# Fitting a nanobody to a greasy patch on a cation transporter

An oily protein surface offers a binder plenty to bury but little to steer by. Hydrophobic side chains have to match its shape, and any polar group brought along has to make up for the water it sheds. The site here, on a cation transporter from Desulfovibrio, posed that problem with a cluster of leucines and phenylalanines flanked by positive charges.

Target sequence: MNTLHLLRYVRSFVDGRVRIRHPALRNGSVAALAETRLKAIAGVNAVECNPISGSVLILYDSKAIPKERLFAIGEAWAVYLDKVRGGKPADVPEF

Starting nanobody (VHH): QVQLVESGGGLVQAGDSLTLSCAASGRTFSIKIMGWFRQHPGKEREFVASIIWIFGITYYADSVKGRFTISRDDVKNMVYLQMNSLKPEDTAVYYCAAATRPGSPYLAGDYDYWGQGTQVTVSS

A model of the two together, with the target as the first chain:
């Protein structure tokens, strides 16, 4: 029954393409970490971070990543980024 | 600025099916979660089902799992509740609700817009 964090940050979504904007992604080190880790997920085809805006564009194979898994990944990253934004200890999500 | 109108309620017999509809109007682009709640006579409103609008992910109360299906039509801004294998215990006023802020899909207090309700009565 937890509050859903991801919905605050989704800017656009269609099958195979999602764009997120989060203030923590304006830190270049945070953006680089997110880019590296998200690219490593099976079924993710491209990850493009823009640290100026704090956005990330993710292209993915929707047959390999069903919507429930995509939502779970996005929620874990939203929680992580919220903790980083707040200056709190946070474990990098693993998938 | 979101208006919700339920329809499709009525009197049916146990075992019957019924489809409820909820039409959303106004600033519908702001909707994050749509839900159905119901209120039995003399009781508090209880969660039935919800759908996260952008992803289409659904949640159900245990009492309706396998019998009820929530769905959406994002072109028409409609949410539906297909109710199968209805029981007298399902008798209630059913409310459509919308959340325009991130929150729990289960908690009535996290929904900021509500319809007026539609009566469903299931006789044995």
């Amino acid at each position: 029954m937890n509050t859903l964090h991801l919905l605050r940050y989704v800017r656009s979504f269609v099958d195979g393409r999602v764009r997120i904007r989060h203030p923590a992604l304006r830190n270049g080190s945070v953006a680089a970490l997110a880019e590296t880790r998200l690219k490593a997920i099976a079924g993710v085809n491209a990850v493009e971070c823009n640290p100026i805006s704090g956005s990330v564009l993710i292209l993915y194979d929707s047959k390999a990543i069903p919507k429930e898994r995509l939502f779970a990944i996005g929620e874990a990253w939203a929680v992580y980024l919220d903790k980083v934004r707040g200056g709190k200890p946070a474990d990098v999500p693993e998938f | 600025q979101v208006q919700l109108v339920e329809s499709g309620g009525g009197l049916v017999q146990a075992g019957d099916s019924l489809t409820l509809s909820c039409a959303a109007s106004g600033r519908t682009f702001s909707i994050k979660i749509m839900g159905w709640f119901r209120q039995h006579p003399g009781k508090e409103r209880e969660f039935v089902a919800s759908i996260i609008w952008i992803f289409g992910i659904t949640y159900y109360a245990d009492s309706v799992k396998g019998r009820f299906t929530i769905s959406r039509d994002d072109v028409k801004n409609m949410v539906y509740l297909q109710m199968n294998s209805l029981k007298p215990e399902d008798t209630a006023v059913y409310y459509c609700a919308a959340a325009t802020r991130p929150g729990s899909p289960y908690l009535a207090g996290d929904y900021d817009y509500w319809g007026q309700g539609t009566q469903v009565t299931v006789s044995s």

Every structure and binding effect below came from computation, not from experiment. Residues are numbered sequentially along each chain, not by an antibody scheme.

At the start, the binder's CDR2 loop laid Phe55 against the target's Leu6, Leu7, Val10, Phe13 and Phe71. CDR1 touched target Leu7, and CDR3 reached Leu4 and Arg8. Each mutant was built from, and compared with, the best design up to that point, called the working design.

## 1. Pro102Val

One would expect the Pro102Val mutant to bind about as tightly as the starting nanobody. In CDR3, proline had rested on target Arg8, and valine reached Leu4 and Leu7 as well. The binder's Ile54 also gained contact with Leu7, but its Lys32 and Ile33 lost theirs, so the changes may have cancelled out. Proline stayed.

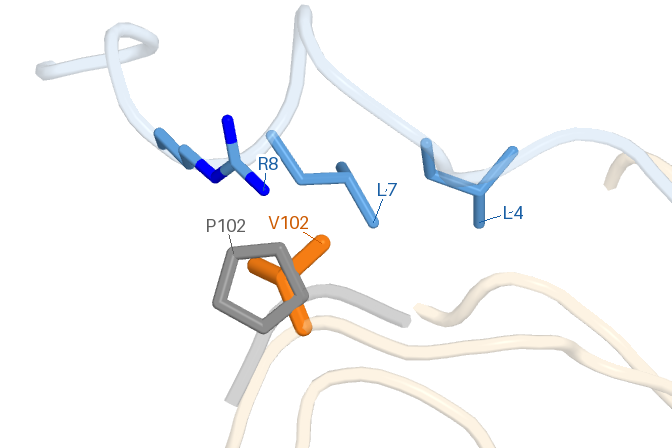
Pro102Val beside target Leu4, Leu7 and Arg8, with the old side chain gray, the new one orange and target residues blue. Each close-up shows one of several predicted models, with close polar atoms joined by dashes; the discussion ignores those that don't recur across predictions.

## 2. Gly103Thr

In this binder, Gly103Thr boosted predicted binding. The CDR3 glycine had only grazed target Thr3 and Leu4, whereas threonine formed a backbone-to-backbone hydrogen bond with Leu4. Its branched side chain may have steadied the loop in a shape suited to that bond. Although the binder's Ile52 let go of Leu4 and its Pro102 of Arg8, this became the working design.

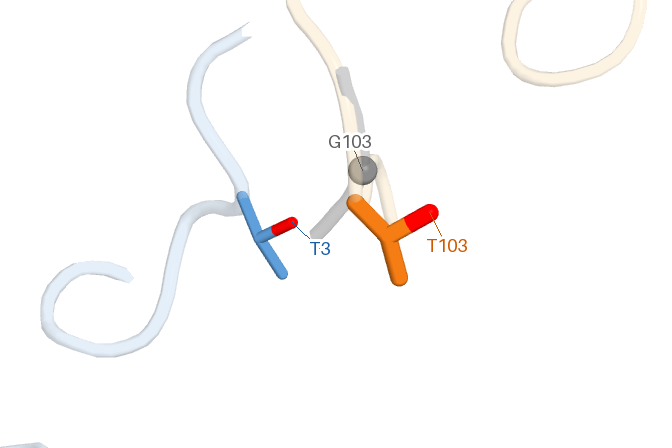
Gly103Thr near target Thr3.

## 3. Arg101Trp

With Arg101Trp engineered in, the target was predicted to find the nanobody an essentially unchanged partner. Neither residue made steady contact from this CDR3 position, which probably explains why so different a side chain mattered so little. Arginine was retained.

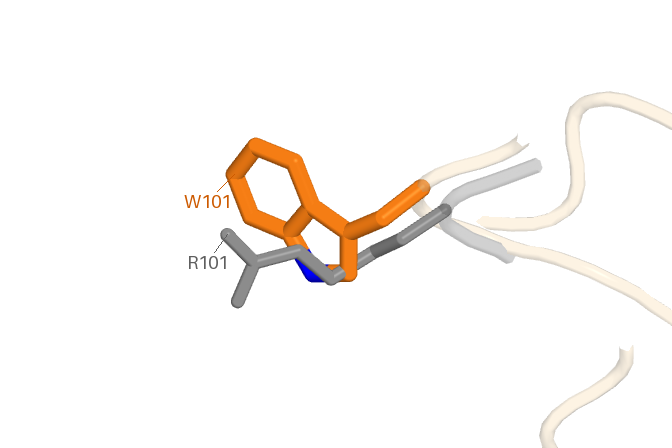
Arg101Trp, with no target residue close enough to draw.

## 4. Ile52Met

Due to Ile52Met, the modelled interaction was undermined. In CDR2, isoleucine had packed against target Leu7 and Phe71. Methionine kept both and added Leu4, while the binder's Tyr106 gained a hydrogen bond to target Asn2. These contacts do not explain the decline, though holding a flexible methionine still may have carried a cost. The mutation was dropped.

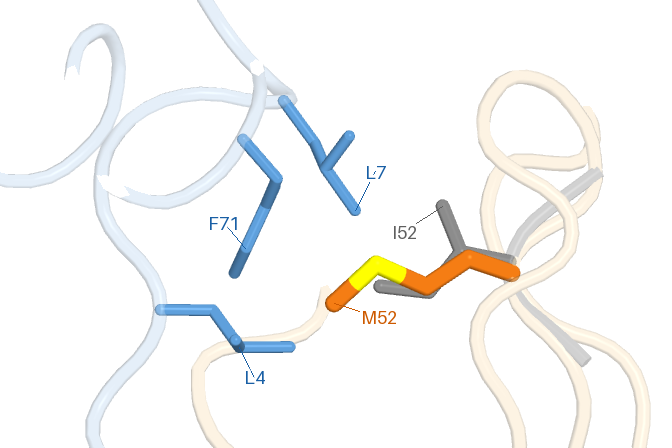
Ile52Met with target Leu4, Leu7 and Phe71.

## 5. Ile33Val/Ile54Phe

The bottom line on Ile33Val/Ile54Phe was that predicted binding hardly moved. Shortening CDR1 residue 33 reduced its packing on target Leu7 to a light touch. In CDR2, Phe54 met target Phe13 but missed Val10, where isoleucine had reached both. The binder's Pro102 picked up target Leu4, perhaps compensating, and the working design stayed as it was.

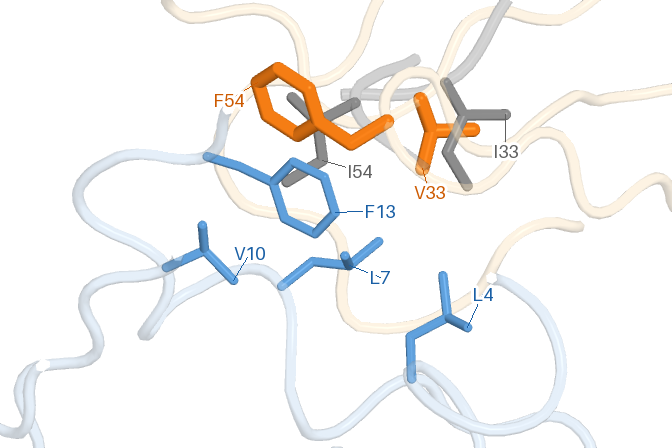
Ile33Val/Ile54Phe with target Leu4, Leu7, Val10 and Phe13.

## 6. Ile52Asp/Ser104Phe

For the Ile52Asp/Ser104Phe mutant, predicted binding deteriorated sharply, and no reliable complex emerged. Ile52 had sat against target Leu7 and Phe71, a poor place to bury a carboxylate. Ser104 in CDR3 had only brushed target Met1, Asn2 and Leu4, and a bulky ring might not have fitted there. Either could have been responsible, and both were discarded.

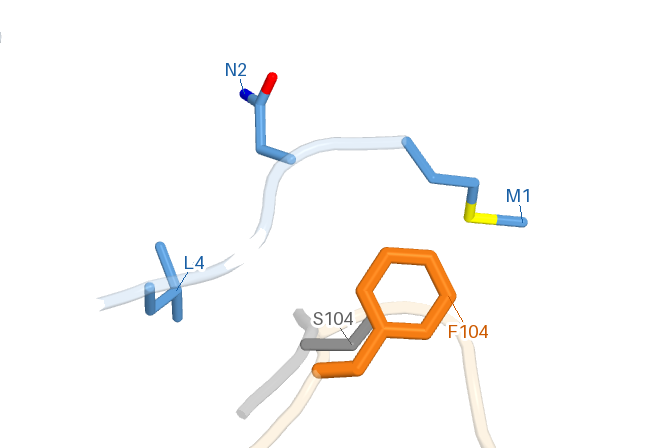
Ser104Phe, laid onto the working design's pose, near target Met1, Asn2 and Leu4.

## 7. Gly56Asp

One would expect the Gly56Asp mutant to hold the target about as tightly as the working design did. Aspartate turned a glancing CDR2 contact with target Lys67 into a salt bridge. Meanwhile, the binder's Phe55 lost target Phe13 and its Ile57 lost Glu68, which may have offset the new charge pair. The mutant was not adopted.

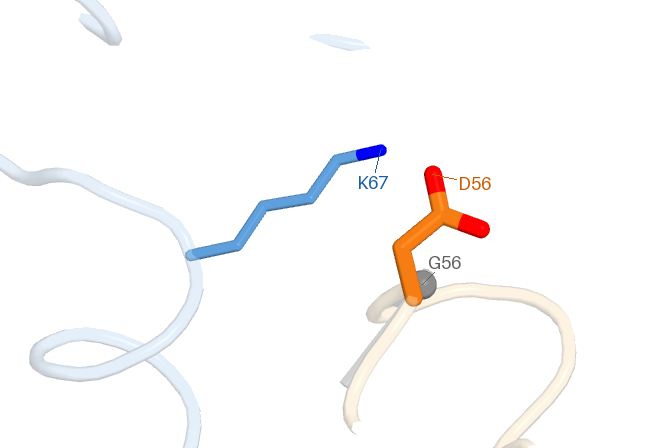
Gly56Asp and target Lys67.

## 8. Phe55Asp/Ile57Asn/Tyr59Val

In this binder, Phe55Asp/Ile57Asn/Tyr59Val greatly reduced predicted binding and left the docking uncertain. Phe55 had nestled among target Leu6, Leu7, Phe13, Leu70 and Phe71. Ile57 had covered Glu68 and Phe71, while Tyr59 made only marginal contact. Making two greasy CDR2 side chains polar plausibly spoiled that packing, though the three effects could not be separated. None was kept.

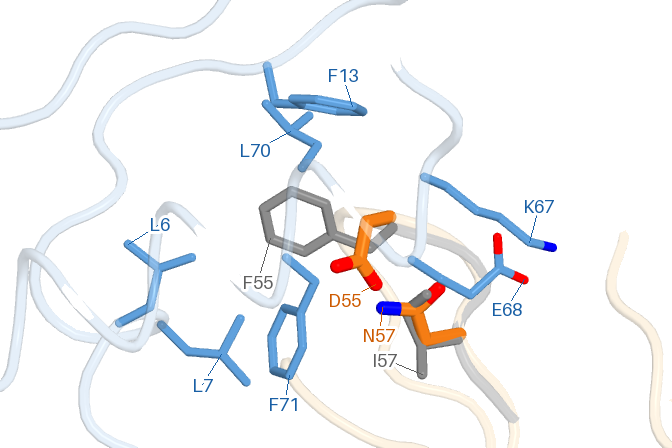
Phe55Asp and Ile57Asn, laid onto the working design's pose, with target residues including Leu7, Phe13, Glu68 and Phe71.

## 9. Lys32Arg/Ile52Leu/Ile54Phe

Given Lys32Arg/Ile52Leu/Ile54Phe, the target was expected to find the nanobody a tighter partner. Lys32 in CDR1 had scarcely reached target Leu7. Arginine packed against it and hydrogen-bonded to the backbone of Leu7 and Val10, a job that suits a guanidinium group with several donors.

Leu52 preserved the contacts with target Leu7 and Phe71, and Phe54 those with Val10 and Phe13. The binder's Arg101 also came close to the like-charged target Arg8. The new hydrogen bonds offered a tempting explanation, but the mutations arrived together, and all three entered the working design.

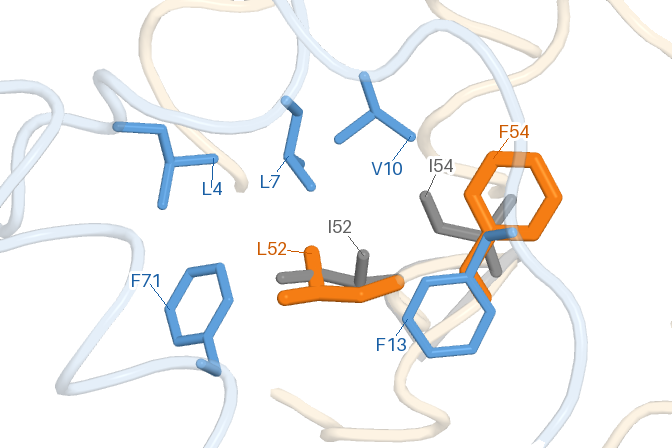
Ile52Leu and Ile54Phe with target Leu4, Leu7, Val10, Phe13 and Phe71.

## 10. Arg32Asp

Due to Arg32Asp, the computed interaction was severely weakened. Aspartate still touched target Leu7 but lost the hydrogen bonds to Leu7 and Val10, as a carboxylate cannot donate to backbone carbonyls. The binder's Ile33 and Leu52 also slipped off Leu7, and its Phe54 off Val10, despite new packing on target Leu4 and Arg8. Arg32 seemed to help seat its neighbours, and it stayed.

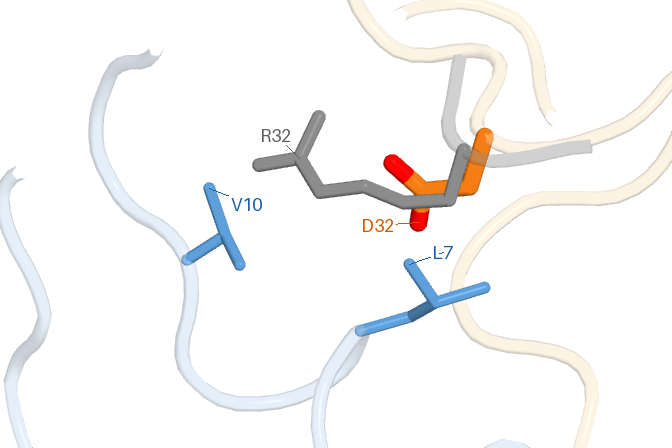
Arg32Asp with target Leu7 and Val10.

## 11. Arg32Lys/Phe54Arg/Arg101Leu

The verdict on Arg32Lys/Phe54Arg/Arg101Leu was much poorer predicted binding, with no dependable pose. The mutant gave up the arginine that bonded to the target backbone and put a charge where Phe54 had covered target Val10 and Phe13. It also replaced Arg101, which by then had a backbone hydrogen bond to target Arg8. Earlier designs had tolerated Lys32, so Arg54 was a reasonable but unproven suspect. The working design was unchanged.

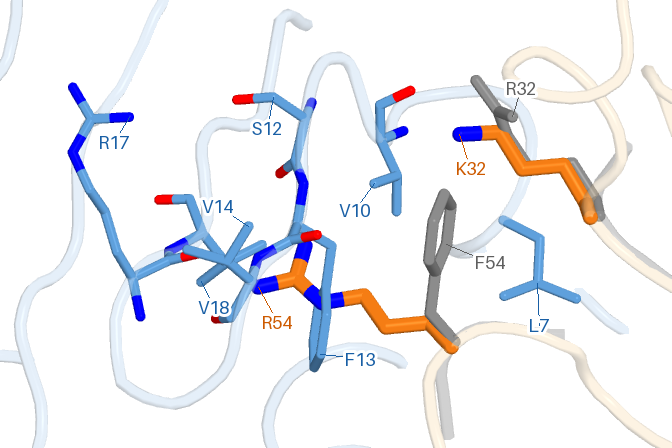
Arg32Lys and Phe54Arg, laid onto the working design's pose, with target residues including Leu7, Val10, Phe13 and Arg17.

## 12. Arg101Trp in a new setting

For Arg101Trp on this working design, modelled binding persisted essentially unchanged. Tryptophan packed on target Arg8, removing both the like-charge pairing and a backbone hydrogen bond. The binder's Pro102 took up a backbone bond to Arg8 and touched Leu4, while Ile33 lost target Leu7 and Ile57 lost Glu68. It looked like an even trade, and arginine remained.

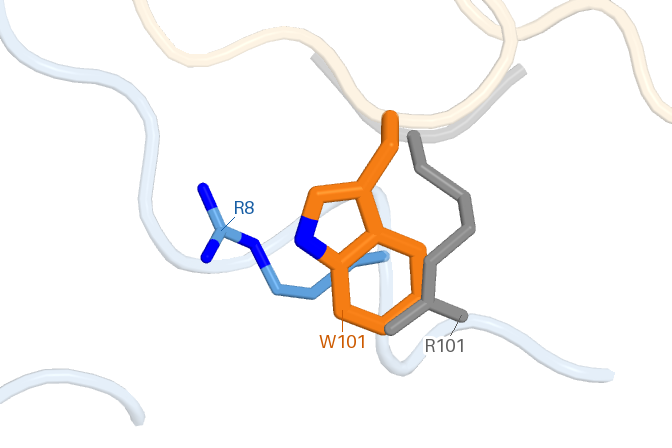
Arg101Trp beside target Arg8.

## 13. Phe55Tyr

One would expect the Phe55Tyr mutant to bind far more weakly, and it could not be placed on the target with confidence. The only addition was a hydroxyl. Phe55 had been surrounded by target Leu6, Leu7, Phe13, Leu70 and Phe71, a pocket that probably offered that group neither room nor a hydrogen-bonding partner. Phenylalanine was kept.

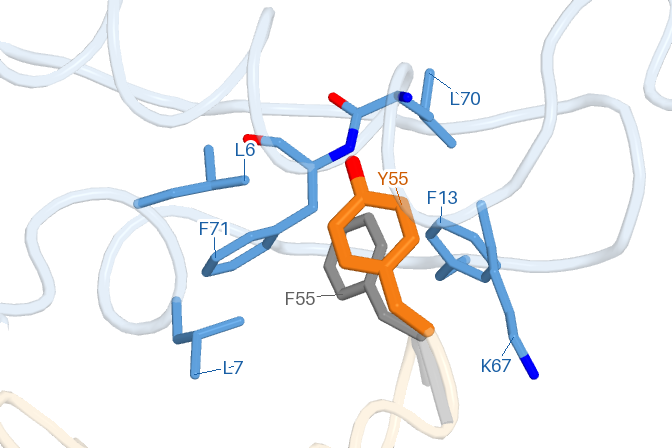
Phe55Tyr, laid onto the working design's pose, among target Leu6, Leu7, Phe13, Lys67, Leu70 and Phe71.

## 14. Phe54Ile/Phe55Ile/Thr103Leu

In this binder, Phe54Ile/Phe55Ile/Thr103Leu cut predicted binding heavily and gave no trustworthy arrangement. Isoleucine had served at position 54 before, and leucine could in principle keep Thr103's backbone bond to target Leu4. Suspicion therefore leaned toward Ile55, which is greasy but may not fill the pocket as a flat ring does. The cause was not isolated, and all three were set aside.

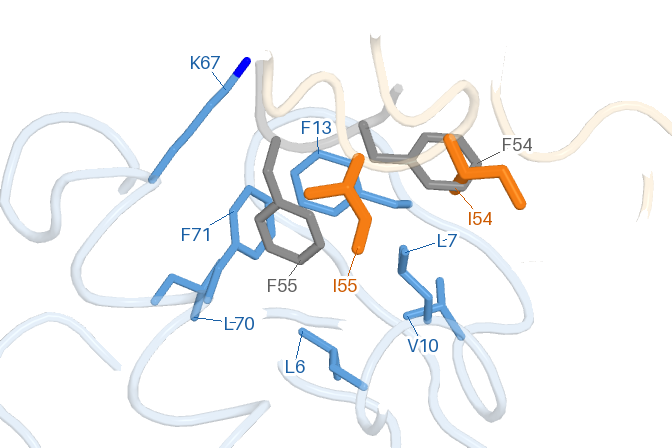
Phe54Ile and Phe55Ile with target residues including Leu7, Val10, Phe13 and Phe71.

## 15. Gly56Asp in a new setting

With Gly56Asp built into this working design, the target was predicted to find it a tighter partner. Aspartate again formed a salt bridge with target Lys67, and the binder's Ile57 again lost Glu68. This time, however, Phe55 held on to target Phe13 and Leu52 gained Leu4. The charge pair may have paid off because the hydrophobic packing survived, and it was carried forward.

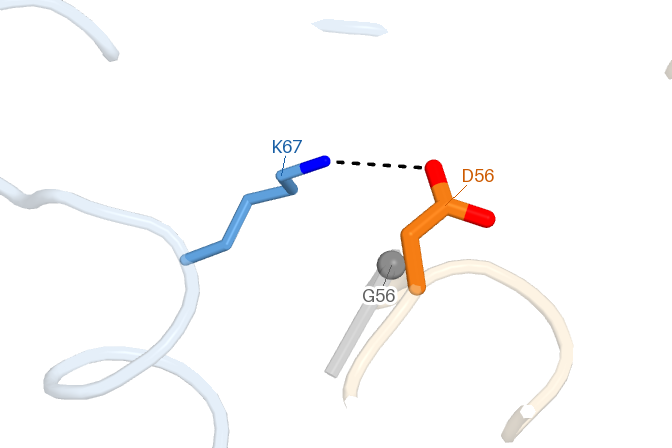
Gly56Asp next to target Lys67.

## 16. Ile33Val/Asp110Ser

Due to Ile33Val/Asp110Ser, the modelled interaction was reinforced. Ile33 had packed on target Leu4, whereas valine only skimmed Leu4 and Leu7. Position 110 in CDR3 made no steady target contact as either residue. The contacts did not account for the gain, and neither mutation was tried alone. Both joined the working design.

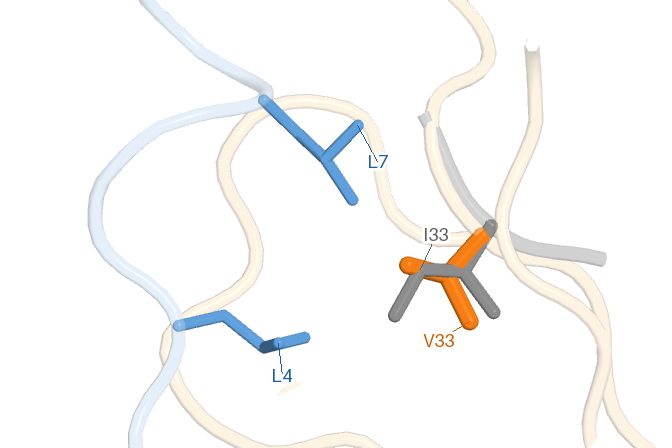
Ile33Val near target Leu4 and Leu7.

## 17. Phe55Ser/Ile57Val

Phe55Ser/Ile57Val came down to far poorer predicted binding, without a convincing pose. Small, polar serine would leave Phe55's pocket largely empty, and valine shortened the side chain that had leaned on target Phe71. The lost ring seemed the likelier cause, although the pair was only tested together. Neither was kept.

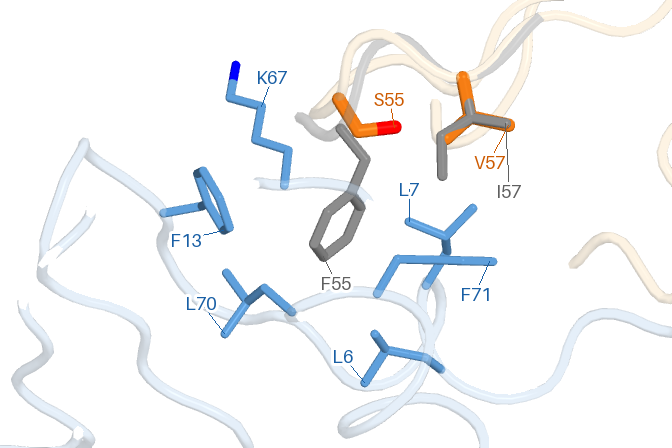
Phe55Ser/Ile57Val, laid onto the working design's pose, with target residues including Leu7, Phe13, Leu70 and Phe71.

## The final design

The best design overall was mutant 16, carrying Lys32Arg/Ile33Val/Ile52Leu/Ile54Phe/Gly56Asp/Gly103Thr/Asp110Ser. It was predicted to bind far better than the starting nanobody, and its interface was modelled with confidence.

Final sequence: QVQLVESGGGLVQAGDSLTLSCAASGRTFSIRVMGWFRQHPGKEREFVASILWFFDITYYADSVKGRFTISRDDVKNMVYLQMNSLKPEDTAVYYCAAATRPTSPYLAGSYDYWGQGTQVTVSS

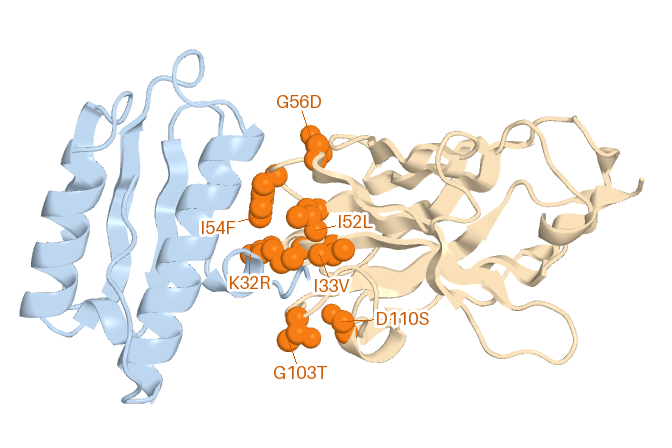
The whole final complex, with the target pale blue, the binder pale orange and side chains that differ from the start as orange spheres.

## What this target wants

The predictions favored a hydrophobic CDR2 centred on Phe55, with its ring among target Leu6, Leu7, Phe13, Leu70 and Phe71. Around it they favored leucine or isoleucine at binder position 52, phenylalanine or isoleucine at 54, and isoleucine at 57.

At the rim, they favored well-placed polar contacts: Arg32 donating to the backbone of target Leu7 and Val10, Thr103 pairing backbones with target Leu4, and Asp56 meeting target Lys67, provided the core packing held. Binder positions 101 and 102 tolerated the swaps tried on their own.

The changes to avoid were methionine at 52, aspartate at 32 and, probably, charges at 52 or 54. Above all, the predictions favored leaving Phe55 alone, since every mutant that replaced it, even with tyrosine, fared far worse.